Client: The target is a bacterial MaoC-like domain-containing protein.

Target sequence: MPIVPAEKLKDYVGQELGVSDWFVVDQDRINQFADVTEDHQFIHVDEEAAKPLFGSTIAHGFLSLSLLPHLSSQSGGLVPENVKAGINYGLDKVRFINPVPSGSKVRVRSTLKEVTEKNPGQWLLKSEAIMEIEGIDKPAYVAETLSLFIT

Starting minibinder: GIIDISNMSTDEKLAFAKELYEKVKAAGMKALARAFEKFEEEYGSYGYYAEMALDKAIEVMQEELEAAQ

The predicted pose of the binder on its target:
């Protein structure tokens, strides 16, 4: 992805910024997430009970969302020249759509939606991040992510 | 056939899921019925489930009932 003058960031609004590699969400990862978040609902951790409804266990929605920084780094992104700091500024929204079955491959596709100079030298980039699931038409989620770059 | 739930409110989805469950049970689909009973018990005990899980449960019950006709 390009490194551009900060005043040129707006030229990329509407453009796809990148697509991550495929990433496997396996049961061991789901079990570890269940442990660290104290969320052992049967749909995530009990394969026999979950199978008739979902064909497998399914990942926590927040597990899938938490992969976003890692997957976004693989796809690159739009970064202003002379950046001093990049800050995860949060999200404006997220909507979980399709469950991620255990063992599925996922990837994140990002599109630049908005650029705002919040304060002099502080550039807020809003992007749409869509998590795709290999073999499933509906995405795992659609999110509006916020990155703040200090220049 | 398969009913599109994309415009249903949450209350409508819950009522529809119960209707589907009764049909699944009447059709002798024991494993599916038991799985939905467990889902409903955890939800009804002030459980917290993502709406995507409810949507998927409805989808699966409809598909299984349709396939059984």

Consultant: All structures and binding changes here are computed, not measured, and come from how a structure prediction model rates each variant's interface.

Client: What does Leu32Asn/Ala53Phe do to the starting binder?

Consultant: The pair is predicted to diminish binding, so the start remains the best design so far. The mutations lie in the binder's second and third helices, respectively. Neither design can be placed reliably on the target, so contacts offer no explanation.

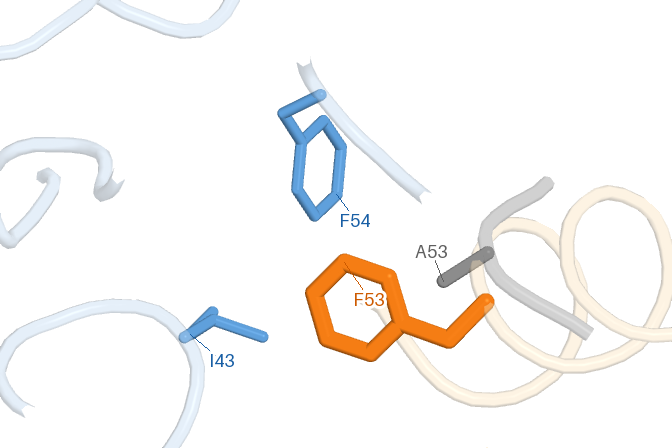
Ala53Phe near target Ile43 and Phe54, with the old binder laid onto the new pose; close-ups show the old side chain gray, the new one orange and target residues blue. The close-ups each come from a single predicted structure, whose polar contacts are dashed; only those that persist from model to model count as bonds in the text.

Client: How about Ala35Ser/Tyr46Met, both in the second helix?

Consultant: This step is predicted to boost binding greatly, and both mutations carry forward. The binder now takes a well-defined position. Its Ser35 hydrogen-bonds to the backbone of target Ala49 and Leu53 and rests against Pro52 and Leu53, while its Met46 meets target Phe42 and Ile43. A small hydroxyl plausibly suits exposed backbone, and a flexible nonpolar chain the hydrophobic patch, but neither can take sole credit.

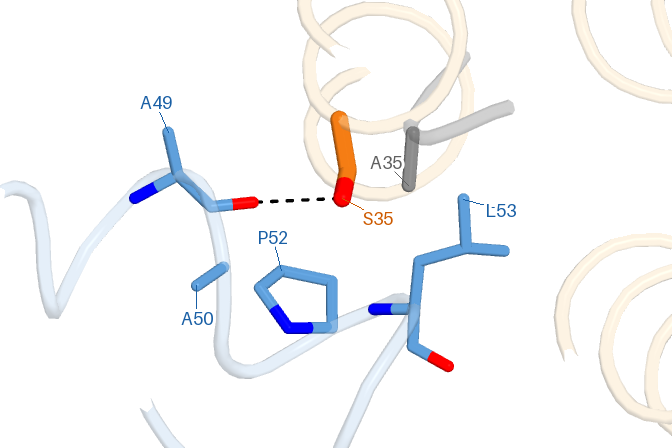
Ala35Ser beside target Ala49, Pro52 and Leu53.

Client: Building on that, what comes of Lys38Leu/Tyr48Lys?

Consultant: Predicted binding diminishes, and the pair is dropped. In the second helix, Leu38 keeps the lysine's contact with target Phe42 but misses Ala49. In the binder's loop, Lys48 still reaches target Phe96 but not Gly61. Binder Ser35 also loses its hydrogen bond to target Leu53. Either mutation could be responsible.

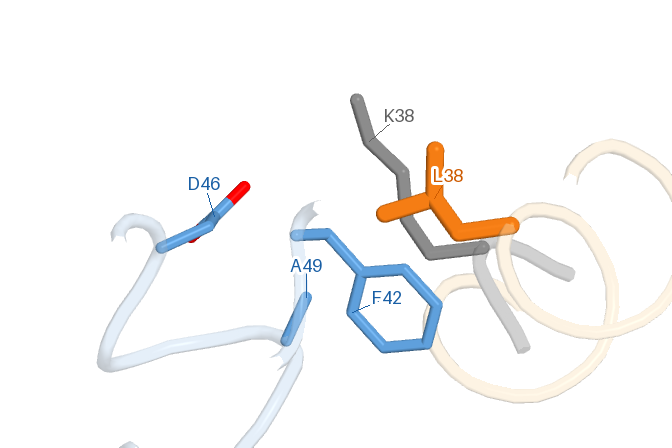
Lys38Leu with target Phe42, Asp46 and Ala49.

Client: And Lys56Trp, in the third helix?

Consultant: It is predicted to diminish binding, so lysine stays. Tryptophan preserves the contact with target Phe54 and adds Pro99, while binder Glu42 loses touch with target Gln41. The contacts don't clearly account for the decline.

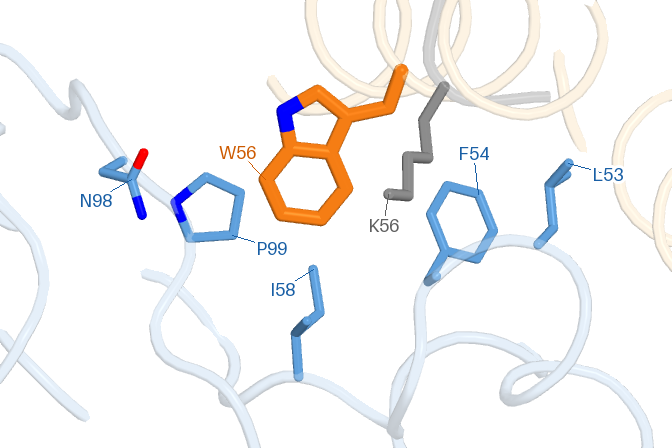
Lys56Trp near target Leu53, Phe54 and Pro99.

Client: What happens with Ser35Asp?

Consultant: Binding is expected to diminish, and serine is retained. Aspartate touches only target Pro52, giving up the hydrogen bonds to the Ala49 and Leu53 backbone. A carboxylate cannot donate a hydrogen bond as a hydroxyl can, which may be the problem. A new salt bridge from binder Lys38 to target Asp46 apparently doesn't compensate.

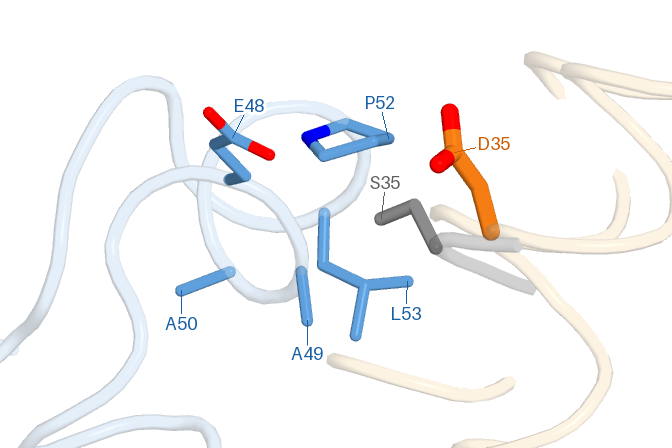
Ser35Asp alongside target Ala49, Pro52 and Leu53.

Client: How does Phe39Tyr fare, in the second helix?

Consultant: It diminishes predicted binding and is set aside. Phenylalanine lies against both Phe42 and Phe54 of the target, whereas tyrosine keeps only Phe42. The added hydroxyl may fit poorly among those nonpolar rings. Binder Tyr43 gains a hydrogen bond to target Gln41, but those from binder Ser35 to target Leu53 and from the binder's Ser45 backbone to Gln41 disappear.

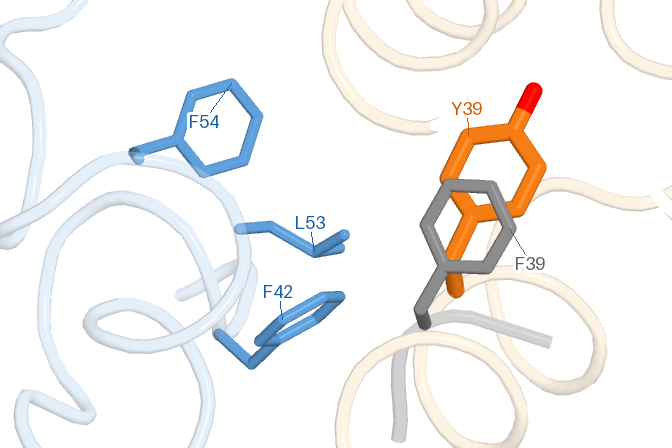
Phe39Tyr with target Phe42, Leu53 and Phe54.

Client: What about Glu42Leu/Tyr48His?

Consultant: This step is predicted to diminish binding sharply, so neither is kept. Glu42, in the second helix, hydrogen-bonds to the target's Phe42 backbone, and the loop's Tyr48 leans on target Gly61 and Phe96. With both replaced, the binder's placement becomes uncertain. Leucine's side chain cannot form that bond and histidine offers a smaller ring, but their effects can't be separated.

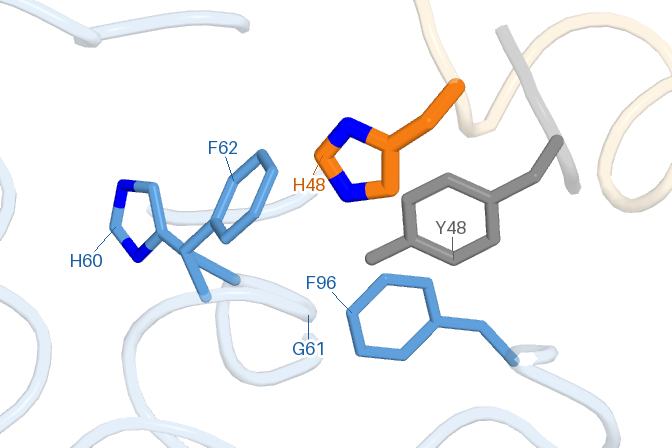
Tyr48His near target Gly61, Phe62 and Phe96.

Client: Does Ala57Phe, in the third helix, change anything?

Consultant: Modelled binding diminishes, so alanine stays. The ring keeps alanine's contact with target Leu53 and also reaches Phe42. However, Leu53 loses its contacts with binder Leu32 and Phe36 and its hydrogen bond from binder Ser35, suggesting that the bulk displaces its neighbors.

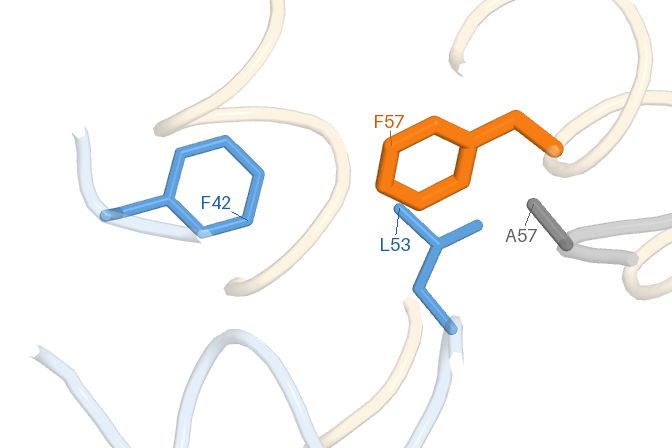
Ala57Phe beside target Phe42 and Leu53.

Client: And Tyr49Glu, in the same helix?

Consultant: It is predicted to boost binding and joins the best design so far. Tyrosine lies against target Ile43, His44 and Ile58 and hydrogen-bonds to His44. Glutamate gives up that packing, keeps a bond to His44 and adds one to the target's Gly61 backbone. Hydrogen bonds also form from binder Ser45 to target Gln41 and from binder Tyr48 to the target's Phe62 backbone. This network seems to outweigh having the like-charged target Asp39 nearby.

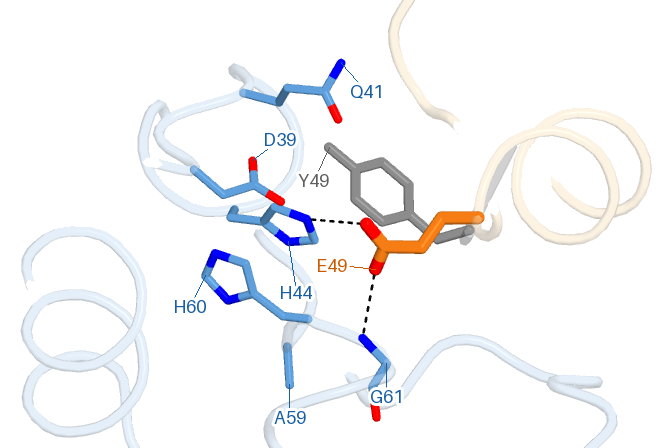
Tyr49Glu among target Asp39, His44 and Gly61, with the old binder laid onto the new pose.

Client: From there, what does Met46Val do?

Consultant: Predicted binding diminishes steeply, and methionine stays. It spans target Gln41 and Ile43, while valine reaches only Gln41. The short, branched side chain probably cannot cover the hydrophobic patch. Binder Ser45 also loses a hydrogen bond to Gln41.

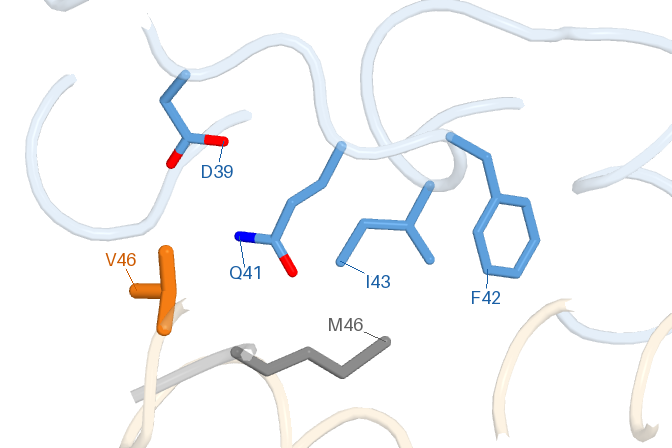
Met46Val with target Gln41, Phe42 and Ile43.

Client: And Met46Glu?

Consultant: This too is predicted to diminish binding greatly and is discarded. Glamine-like in length but charged, the new side chain holds no stable contact with the target, and binder Tyr48 comes away from target Gly61. Together with valine, this suggests that the position needs both reach and nonpolar character.

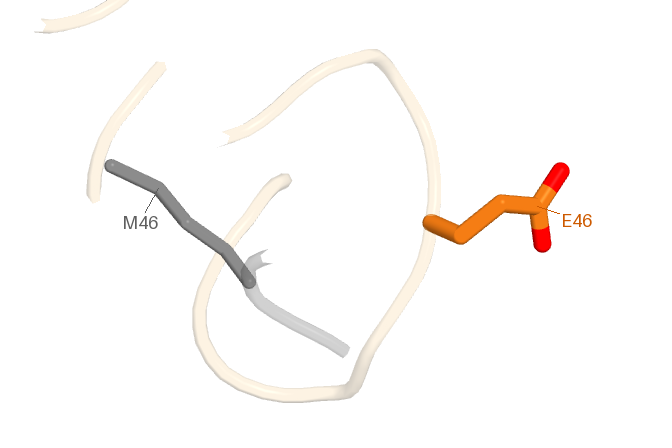
Met46Glu, with the old binder laid onto the new pose and no target residue close enough to draw.

Client: How does Glu42Lys/Met61Tyr turn out?

Consultant: Computed binding is much diminished, so both are dropped. Binder Glu42 bonds to the target's Phe42 backbone, while Met61, in the third helix, only grazes target Leu53. The variant has no dependable placement. Charge reversal is a reasonable suspect, but this step doesn't isolate it.

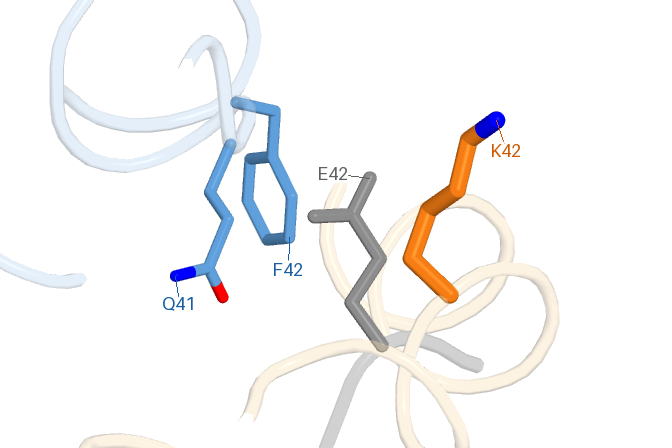
Glu42Lys near target Gln41 and Phe42.

Client: What about Glu42Gln alone?

Consultant: It is predicted to diminish binding, and glutamate remains. Glutamine still rests on target Phe42 but loses the hydrogen bond to its backbone, and binder Ser45 loses its bonds to target Gln41. Since the two side chains are similar in size, the carboxylate itself appears to matter.

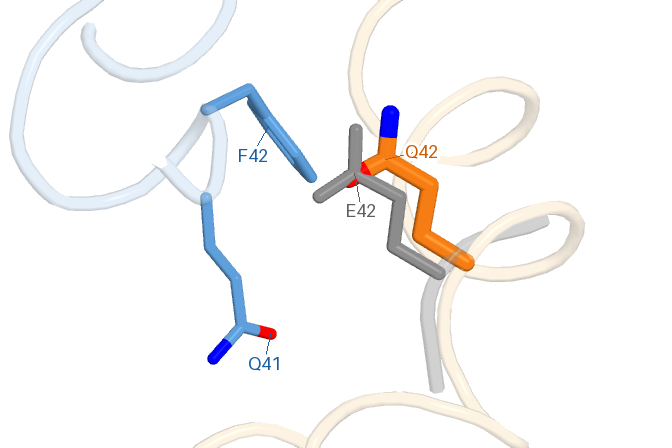
Glu42Gln beside target Gln41 and Phe42.

Client: What is the effect of Leu32Tyr?

Consultant: Expected binding diminishes markedly, so leucine stays. Tyrosine trades leucine's contact with target Leu53 for Pro52, which binder Ser35 then no longer touches. The bonds from binder Ser45 to target Gln41 vanish too. The larger ring may shift the helix, at a cost that new salt bridges from binder Arg34 to target Asp46 and Glu48 don't repay.

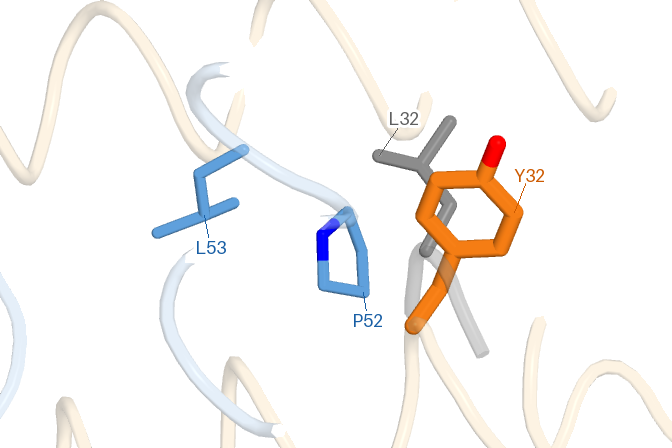
Leu32Tyr with target Pro52 and Leu53.

Client: And Phe36Ile, a turn along that helix?

Consultant: It boosts predicted binding and is carried forward. Both side chains merely brush target Leu53, so the effect is probably indirect. Binder Lys38 gains a salt bridge to target Asp46, and binder Glu49 and Met52 meet target Ile43 and Phe54, respectively. Other contacts with target Leu53 and Gln41 are lost, leaving no single clear cause.

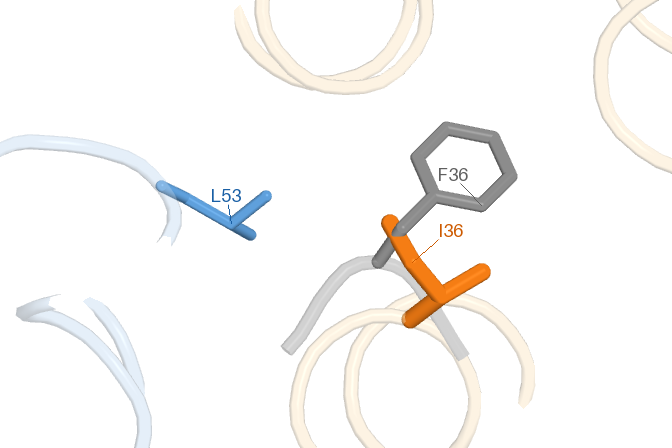
Phe36Ile near target Leu53.

Client: What follows from Leu32Ile/Lys38Asn?

Consultant: The pair is predicted to diminish binding substantially and isn't kept. Binder position 32 stays at the fringe, near target Pro52. Asn38 still touches target Phe42 but, being neutral, cannot keep the salt bridge to Asp46. Binder Ser35 and Met46 also lose some packing. The blame can't be assigned to one mutation.

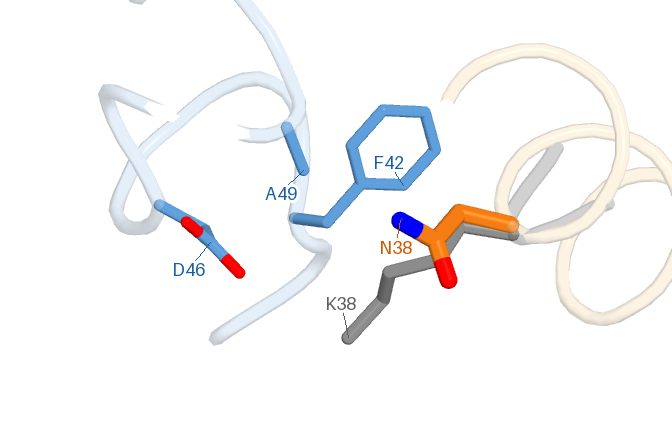
Lys38Asn alongside target Phe42, Asp46 and Ala49.

Client: How about Tyr48Ser?

Consultant: Modelled binding diminishes greatly, so tyrosine stays. It hydrogen-bonds to the backbone of target Gly61 and Phe62 and lies against both, as well as Phe96. Serine still touches the two phenylalanines but makes neither bond. Its hydroxyl probably sits too close to the binder's loop to reach that backbone.

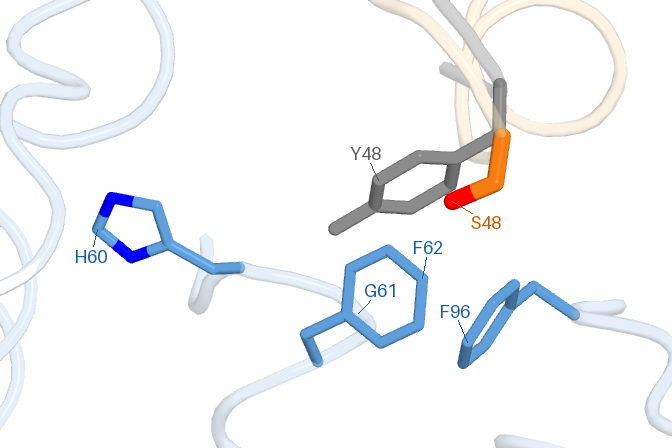
Tyr48Ser with target Gly61, Phe62 and Phe96.

Client: And Ala53Thr?

Consultant: This mutation is predicted to boost binding and is kept. Alanine scarcely reaches target Phe54, whereas threonine settles against it, perhaps filling a small gap. Binder Met46 also picks up target Ile43, although the salt bridge from binder Lys38 to target Asp46 goes.

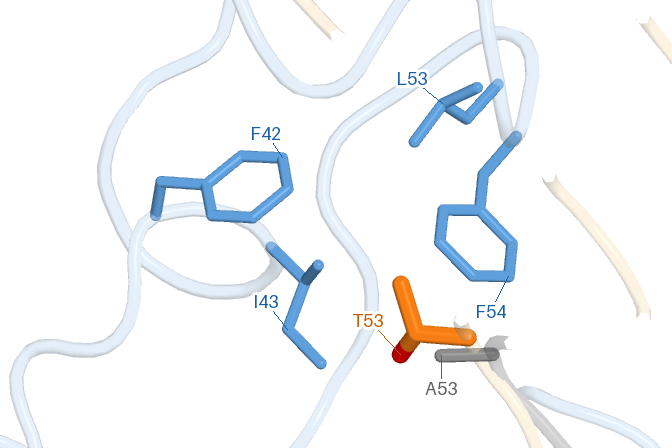
Ala53Thr near target Phe42, Ile43, Leu53 and Phe54.

Client: Which design is best overall?

Consultant: The one carrying Ala35Ser/Phe36Ile/Tyr46Met/Tyr49Glu/Ala53Thr. Its interface is confidently modelled, and its predicted binding is far stronger than the start's.

Its sequence: GIIDISNMSTDEKLAFAKELYEKVKAAGMKALARSIEKFEEEYGSMGYEAEMTLDKAIEVMQEELEAAQ

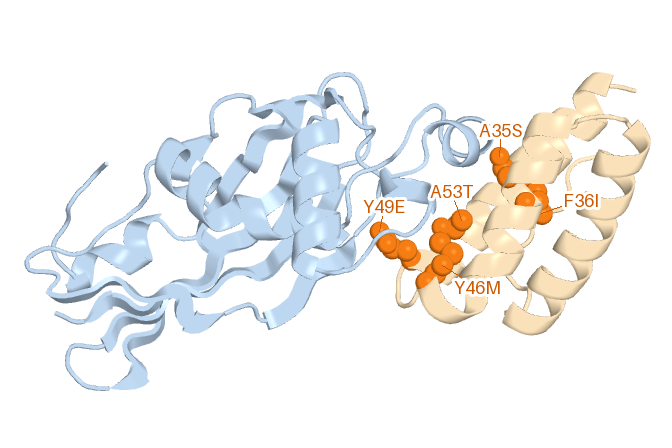
The whole final complex, with the target pale blue, the binder pale orange and side chains that differ from the start as orange spheres.

Client: What does this target want from a binder?

Consultant: The predictions favor well-sized side chains covering the target's hydrophobic Phe42, Ile43, Leu53 and Phe54. On the binder, that means phenylalanine at 39 against Phe42, a long, flexible methionine at 46 against Ile43, and a compact threonine at 53 against Phe54. Binder Lys38, Met52, Lys56 and Val60 complete that cover, and isoleucine is preferred to phenylalanine at the peripheral position 36.

They also favor hydrogen bonds to the target's backbone: a small hydroxyl at binder position 35 for Ala49, glutamate at 42 for Phe42, and tyrosine at 48 for Gly61 and Phe62. Glutamate at binder position 49 bonds to target His44.

The predictions disfavor large aromatics at binder positions 32, 56 and 57, an added hydroxyl at 39, negative charge at 35 or 46, and short side chains at 46 or 48. Extra salt bridges appear to be a poor trade when they come at the expense of backbone hydrogen bonds.